Mutating a minibinder against 7,8-dihydroneopterin aldolase

The starting design is a minibinder of 67 residues whose three helices all touch the target, 7,8-dihydroneopterin aldolase from the Terrabacteria group.

Target sequence: MQERDAIHLRGLKFHGYHGVMSEEKVLGQQFIVDVDLYRDLKKPGSSDQVADTINYAEVYQLIKTIVTGEPFHLLERLAEEIAGEILNGFSCEAIRVEVHKPQAPIPGIFEDASVEIWREK

Starting binder: RSEREERREFIENYNEVIRIMRENPEEREEFREEFEELIEEIDEDEYYEAFFEFMRRFLRSYRRRRQ

This is the structural model for those sequences.
């Protein structure tokens, strides 16, 4: 299947404190979140009613609360929390979450480090 | 300048701040409190540059205090 209706929120940037090192929990760093929210969009597309769709401003605020809130050790855990909260709180049938840690203090030169997960209701 | 040079400076500064905080645990809470106060006054799209500059300022201050 090539096509599936989705709402995309890409490049959401936050300063967060996730990491296994105690220094990371003090200094913090940038985290970038991408989410794709999958659901049928025919109804909101025809009704033009906010109540018929997923309010992506509310999704943004939920993600912000999670990423800037209580720190987790792993990007996998952070991604799981984001996916779970969105699936529980919104009329989203499936979600893709990617969490980036572009300035991760890892030896070597690289452009990005990220975790991507797919979850369904 | 280039994204690679900026990334190198960022990582070098981040690692040096880490070393300072391992050697001087008393610097940890003050660093975080001051940065949190700073970002209350700015938009979220400015946080990265503010953090980068905050690290530069912290390192200059720390080095001066240790002369």
């Amino acid at each position: 299947m090539q096509e599936r209706d989705a709402i995309h929120l890409r490049g959401l940037k936050f300063h967060g404190y996730h990491g296994v090192m105690s220094e990371e929990k003090v200094l913090g760093q940038q985290f970038i979140v991408d989410v794709d929210l999958y659901r049928d969009l025919k109804k909101p597309g025809s009704s033009d009613q906010v109540a018929d769709t997923i309010n992506y401003a509310e999704v943004y605020q939920l993600i912000k609360t999670i990423v800037t809130g209580e720190p987790f050790h792993l990007l996998e855990r952070l991604a799981e929390e984001i996916a779970g909260e969105i699936l529980n709180g919104f009329s989203c049938e499936a979600i893709r979450v990617e969490v980036h840690k572009p300035q991760a203090p890892i030896p070597g030169i690289f452009e990005d480090a990220s975790v991507e997960i797919w979850r369904e209701k | 300048r280039s994204e690679r040079e900026e990334r190198r400076e960022f990582i070098e500064n981040y690692n040096e701040v880490i070393r300072i905080m391992r050697e001087n645990p008393e610097e940890r809470e003050e660093f975080r409190e001051e940065f949190e106060e700073l970002i209350e006054e700015i938009d979220e799209d400015e946080y990265y540059e503010a953090f980068f500059e905050f690290m530069r300022r912290f390192l200059r201050s720390y080095r001066r205090r240790r002369q």

All structures and binding effects described here are computed predictions, not measurements.

Binder helix 1 runs from the target's Pro102–Phe110 loop to its Glu23 and Leu27. Helix 2 lies over target His15, Tyr17, Val26 and Leu27, while helix 3 meets His15 and Leu27 and reaches Lys64. Each mutant is made from, and compared with, the best design so far, called the template. Mutations are always in the binder.

1. Q: What does F35H/Y47L/F51A do to the starting design? A: The mutant is far less likely to bind, by the model. The original rings, on helices 2 and 3, all rest against target His15, and binder Phe51 also covers target Leu27. No reliable pose emerges, perhaps because so much aromatic surface goes at once.

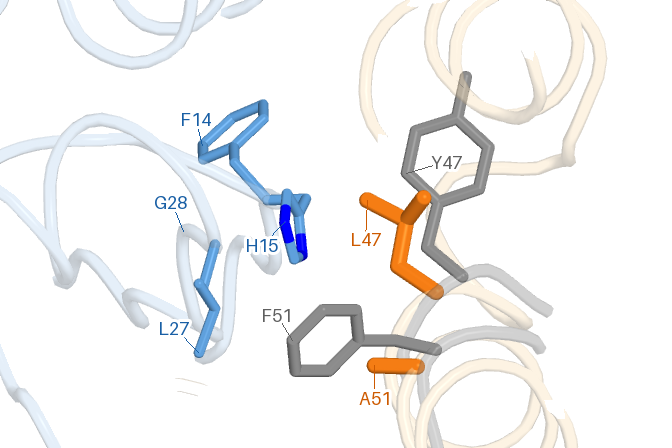
F51A and Y47L overlaid on the template's pose near target His15 and Leu27, with old side chains gray, new ones orange and target residues blue. Only one of the repeated predictions is pictured each time, with dashes for its possible hydrogen bonds; the discussion ignores those that don't recur across predictions.

2. Q: How does E36V, in helix 2, fare? A: It is inferior by the score. Binder Glu36 hydrogen-bonds to target Tyr17, which valine's side chain cannot do. That may explain the loss, though the mutant's placement is uncertain.

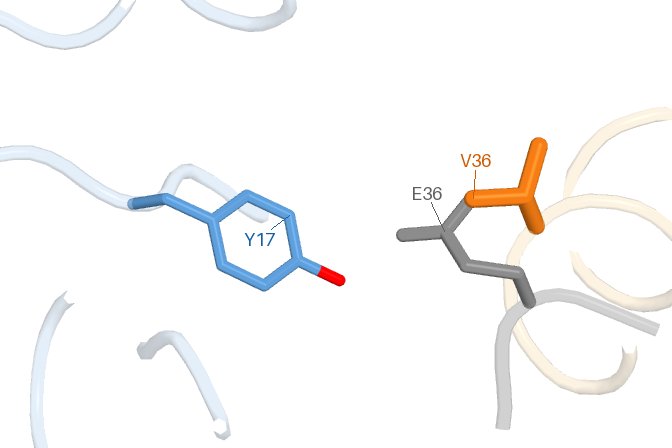
E36V beside target Tyr17.

3. Q: What about F51S alone, in helix 3? A: By the model, binding is far less likely. Small, polar serine probably cannot replace the ring's contact with target His15 and Leu27, and the binder finds no dependable position.

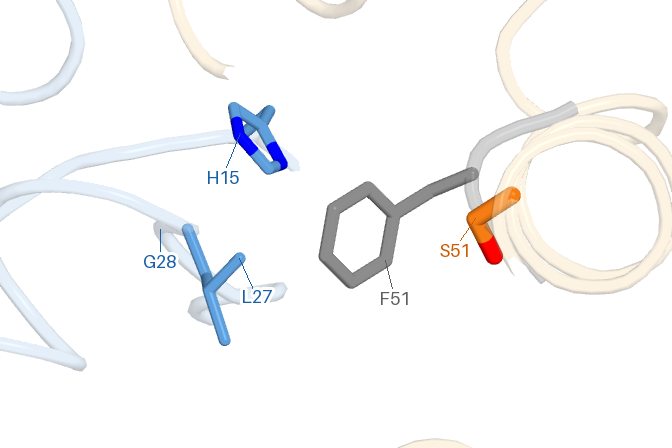
F51S with target His15, Leu27 and Gly28.

4. Q: Where does M21F/R32K/E44Q, one mutation per helix, leave the design? A: Inferior by the score. In the template, Met21 touches target Leu27, Arg32 hydrogen-bonds to the backbone of target Lys25, and Glu44 forms a salt bridge with target Lys64. Glutamine gives up that charge, but without a trustworthy pose or single mutants, the cause stays open.

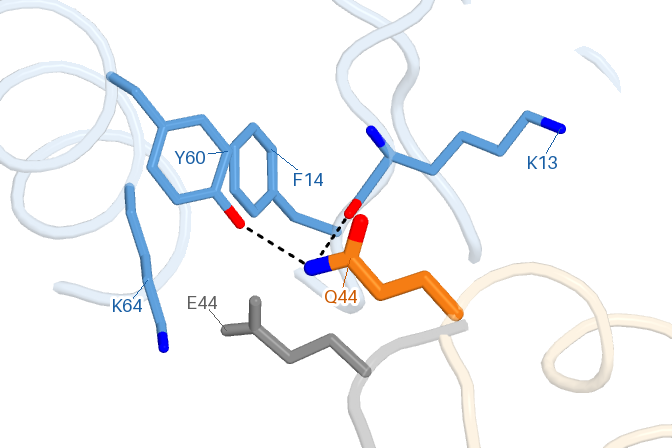
E44Q near target Tyr60 and Lys64.

5. Q: What happens when F51Y adds a hydroxyl? A: The mutant is far inferior by the score, and its pose is unresolved. Since the ring survives, aromatic character alone is not enough. The space by target His15 and Leu27 may disfavor polar groups, as serine also suggests.

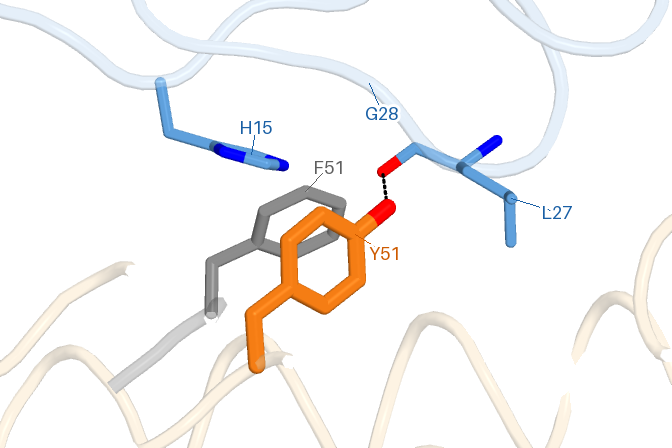
F51Y with target His15, Leu27 and Gly28.

6. Q: And F10L/I18T/R32K? A: It is less likely to bind, by the model. On helix 1, Phe10 leans on target Gln103, and Ile18 on target Met21 and Glu23. Smaller replacements may thin that packing, while lysine lacks arginine's broad hydrogen-bonding tip. The new contacts cannot be assigned, and the starting design remains the template.

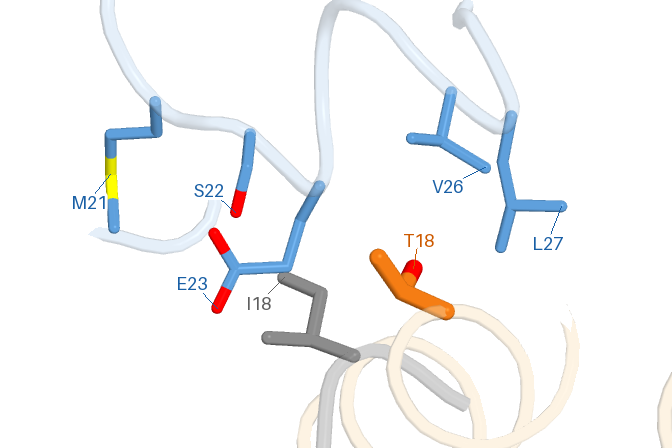
I18T near target Met21, Glu23 and Leu27.

7. Q: What does N15L do in helix 1? A: It makes binding more likely, by the model. Asparagine only grazes target Pro105, whereas leucine packs against it. Proline's nonpolar ring plausibly prefers a hydrocarbon neighbor to an amide. This mutant becomes the template.

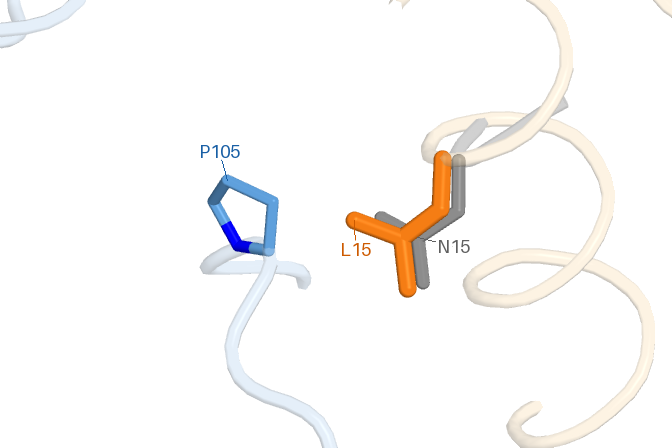
N15L beside target Pro105.

8. Q: How does R28G/S61E compare? A: It is far superior by the score, and both mutations are kept. Arg28 in helix 2 forms a salt bridge with target Glu23 and lies against Val26, which glycine merely brushes. Binder Met21 now settles against target Glu23. Position 61, in helix 3, has no lasting target contact before or after. These contacts do not explain so large a gain, and neither mutation can be credited alone.

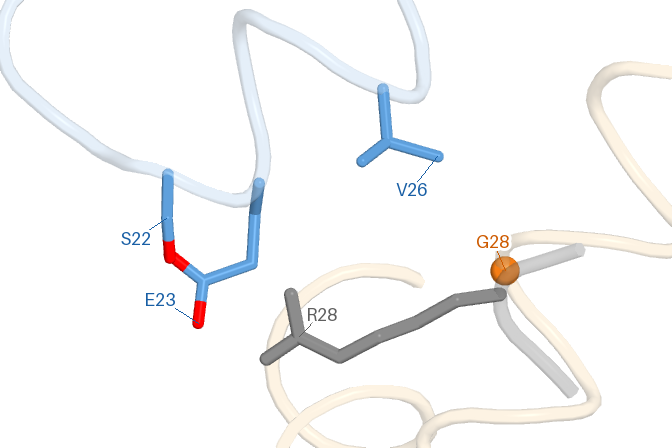
R28G with target Ser22, Glu23 and Val26.

9. Q: What follows from E36S/E44D/F51E? A: The model finds binding far less likely. Binder Ser36 loses the hydrogen bond to target Tyr17, and the shorter Asp44 loses the bonds to target Tyr60 and Lys64. Binder Glu51 only skims target His15 and Leu27. A charge beside leucine is probably costly, though any of these losses could contribute.

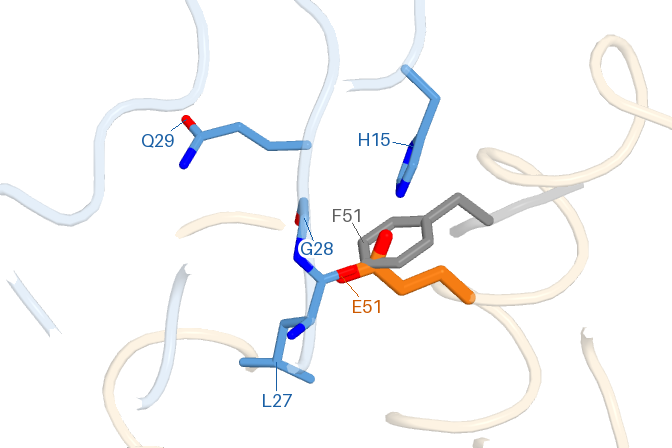
F51E near target His15, Leu27, Gly28 and Gln29.

10. Q: What of R7N/I39R/Y48T, spread over the three helices? A: It is superior by the score and becomes the template. Position 7 trades hydrogen bonds to the backbone of target Pro102 and Phe110 for bonding to Gln103. Where isoleucine makes no persistent contact, the longer Arg39 hydrogen-bonds to target Tyr17 and the Val26 backbone. Binder Thr48 gives up tyrosine's packing on target Gln30 and Gln103 but bonds to His15 through both side chain and backbone. Together, these polar contacts seem to outweigh some lost packing along helix 1.

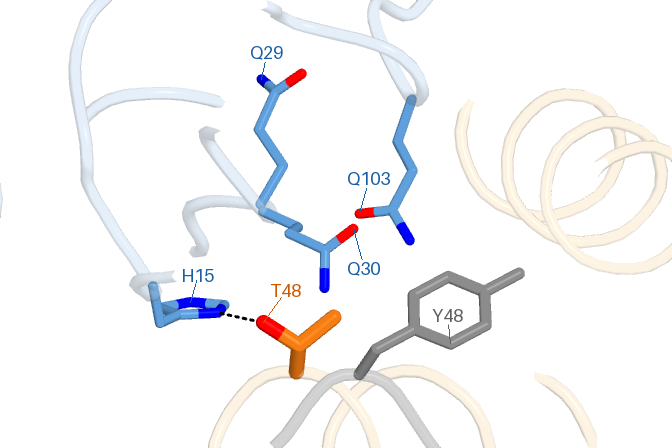
Y48T with target His15, Gln30 and Gln103.

11. Q: How does Y14Q, in helix 1, turn out? A: Binding is less likely, by the model. Tyrosine spans target Leu27, Gln29 and Pro105 and hydrogen-bonds to the Gly28 backbone. Glutamine retains only Pro105, and binder Leu15 and Ile18 lose some contact with that loop. The long, rigid ring appears to bridge two parts of the site.

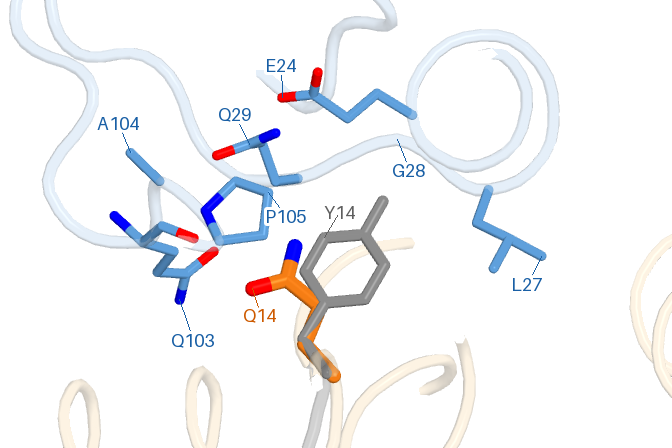
Y14Q among target Leu27, Gly28, Gln29 and Pro105.

12. Q: What is the effect of I11Q/F51A? A: The mutant is about level by the score, so the template stays. Gln11, in helix 1, keeps isoleucine's contact with target Gln103 and Phe110 and adds hydrogen bonds to the Ile106 and Gly108 backbone. Binder Ala51 keeps target Leu27 but loses His15. A gain may offset a loss, or this template may simply tolerate a small nonpolar residue at 51.

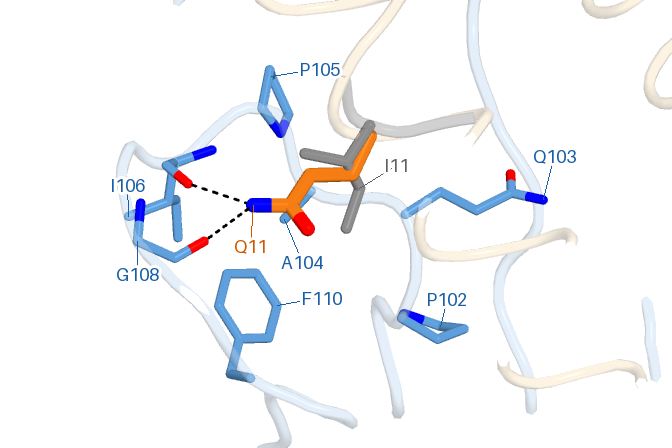
I11Q near target Gln103, Ile106, Gly108 and Phe110.

13. Q: And I11M/F35H/F51Y? A: By the score, it is far inferior. Binder Met11 keeps target Phe110 but loses Gln103, while the new rings at 35 and 51 keep the old partners. Binder Leu15 slips off target Ile106, and binder Arg39 loses its bond to target Val26. Added polarity around target Leu27 may hurt, consistent with F51Y alone.

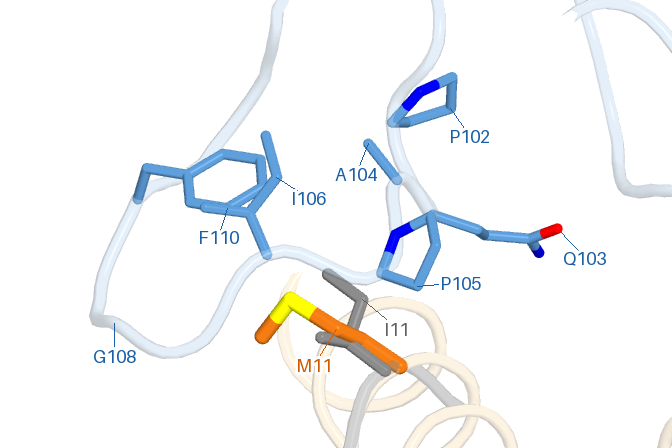
I11M near target Gln103, Ile106 and Phe110.

14. Q: What does I11Y/R32W bring? A: A design far less likely to bind, by the model. The template's Ile11 fits against target Gln103 and Phe110, and its Arg32 against target Val26. Bulky rings might crowd either spot, but there is no credible pose to check.

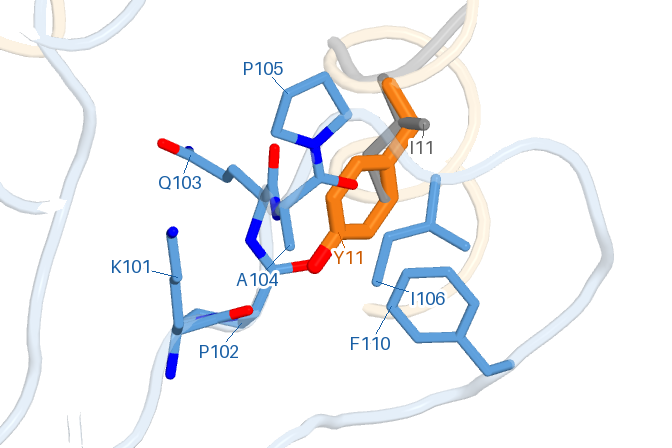
I11Y overlaid on the template's pose near target Gln103 and Phe110.

15. Q: How does N7T/M21R/F51W fare? A: It is far inferior by the score and cannot be placed reliably. Threonine may fall short of asparagine's bond to target Gln103, arginine brings charge where methionine meets target Glu23 and Leu27, and tryptophan may overfill the space by His15. These possibilities cannot be separated.

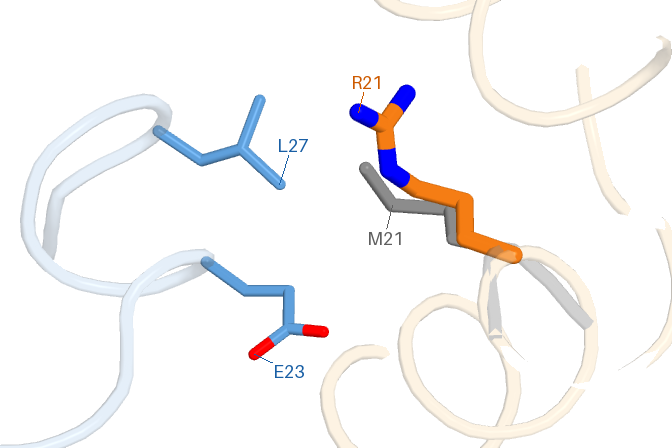
M21R overlaid on the template's pose beside target Glu23 and Leu27.

16. Q: What about E3Y/I11V, both in helix 1? A: It is about as likely to bind, by the model, and is not kept. Position 3 swaps a salt bridge with target Lys13 for a hydrogen bond to Gln30. Valine, branched like isoleucine, preserves the packing on target Gln103 and Phe110.

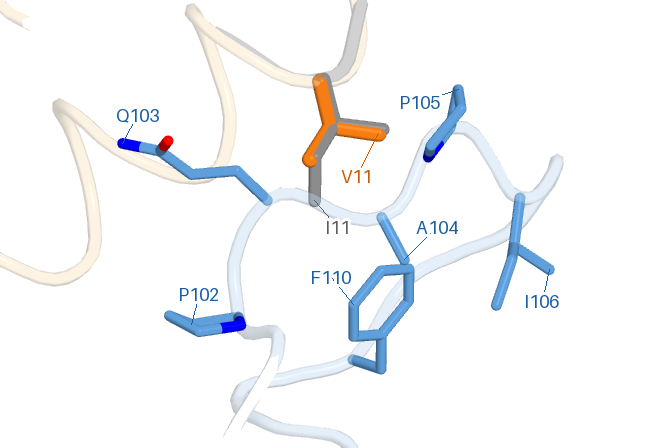
I11V near target Gln103 and Phe110.

17. Q: What happens when T48Y restores the starting residue? A: Binding becomes far less likely, by the model. Tyrosine touches and hydrogen-bonds to target Gln103 but abandons His15, and binder Arg39 loses its packing on target Tyr17. A regained salt bridge from binder Glu44 to target Lys64 does not compensate. This isolates threonine's value in this template, probably through its bonding to His15.

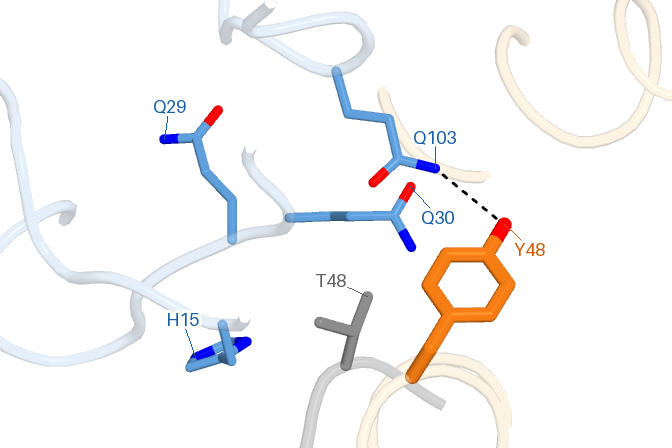
T48Y with target His15, Gln30 and Gln103.

18. Q: Where does R22Y/Y47Q/F51S land? A: It is far inferior by the score. Position 22, in helix 1, loses its salt bridge to target Glu23. Binder Gln47 stays on target His15 and bonds to Tyr17, while binder Arg39 loses its own bond there. Binder Ser51 bonds to the target's Leu27 backbone but leaves His15. The new hydrogen bonds apparently cannot repay the lost charge pairing and ring surface.

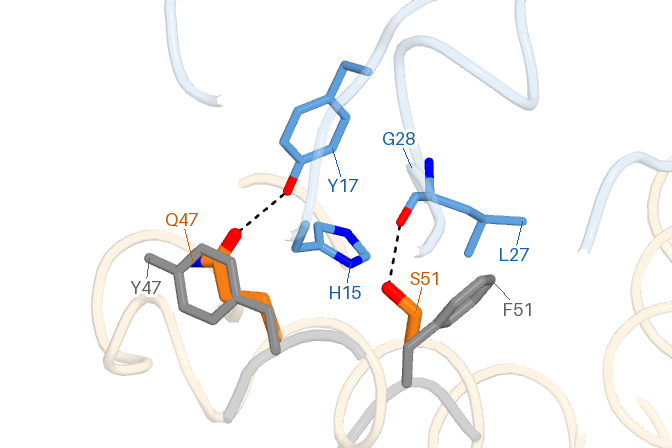
F51S and Y47Q with target His15, Tyr17 and Leu27.

19. Q: What does E44S/Y47Q do in helix 3? A: The mutant is far less likely to bind, by the model, and has no settled pose. In the template, Glu44 only brushes target His15, Lys64 and Thr68, whereas Tyr47 packs against His15. The lost ring is thus the likelier cause, though it is not tested alone.

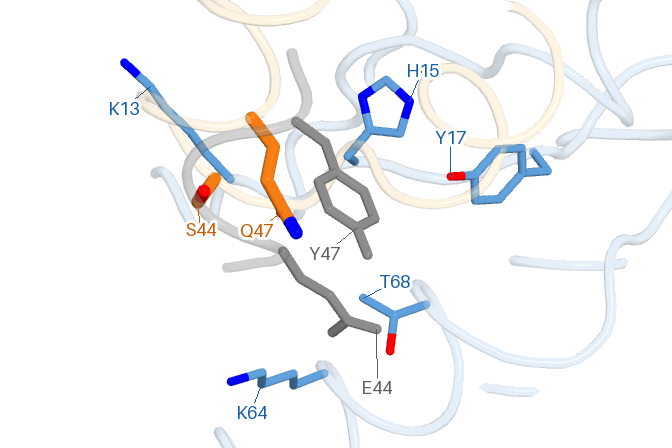
E44S and Y47Q overlaid on the template's pose near target His15, Tyr17 and Lys64.

The best design overall is mutant 10, which carries R7N/N15L/R28G/I39R/Y48T/S61E. By the model, it is far more likely to bind than the starting design, and its interface is predicted with confidence.

Final binder: RSEREENREFIENYLEVIRIMRENPEEGEEFREEFEELREEIDEDEYTEAFFEFMRRFLREYRRRRQ

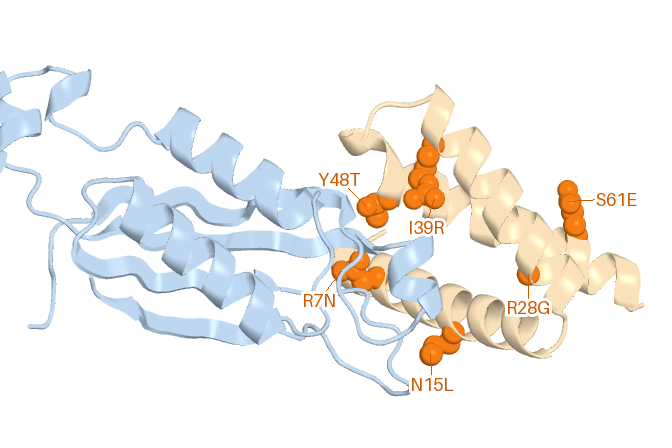
The final complex, with the target pale blue, the binder pale orange and side chains that differ from the start as orange spheres.

What does this target want from a binder? Along its Pro102–Phe110 loop, the predictions favor leucine at binder position 15 against target Pro105, and tyrosine at 14 bridging to target Leu27 and Gly28. Position 11 suits a modest side chain: isoleucine, with valine or glutamine tolerated in the combinations tried. Target Leu27 is best surrounded by nonpolar groups, here binder Met21, Phe31, Phe35 and Phe51.

At target His15, the predictions favor a small hydrogen-bonding threonine at binder position 48, flanked by the rings of Tyr47 and Phe51. Binder Asn7, Arg22 and Arg39 supply polar partners for target Gln103, Glu23 and Tyr17, respectively, although their support, like that for Gly28 and Glu61, comes only from combined mutations.

The predictions disfavor polar or charged residues at 51, glutamine at 14, tyrosine at 48 in the final setting and, in the starting design, valine in place of Glu36. Combinations that remove the ring at 47 or put bulky rings at 11 and 32 are also predicted to bind poorly.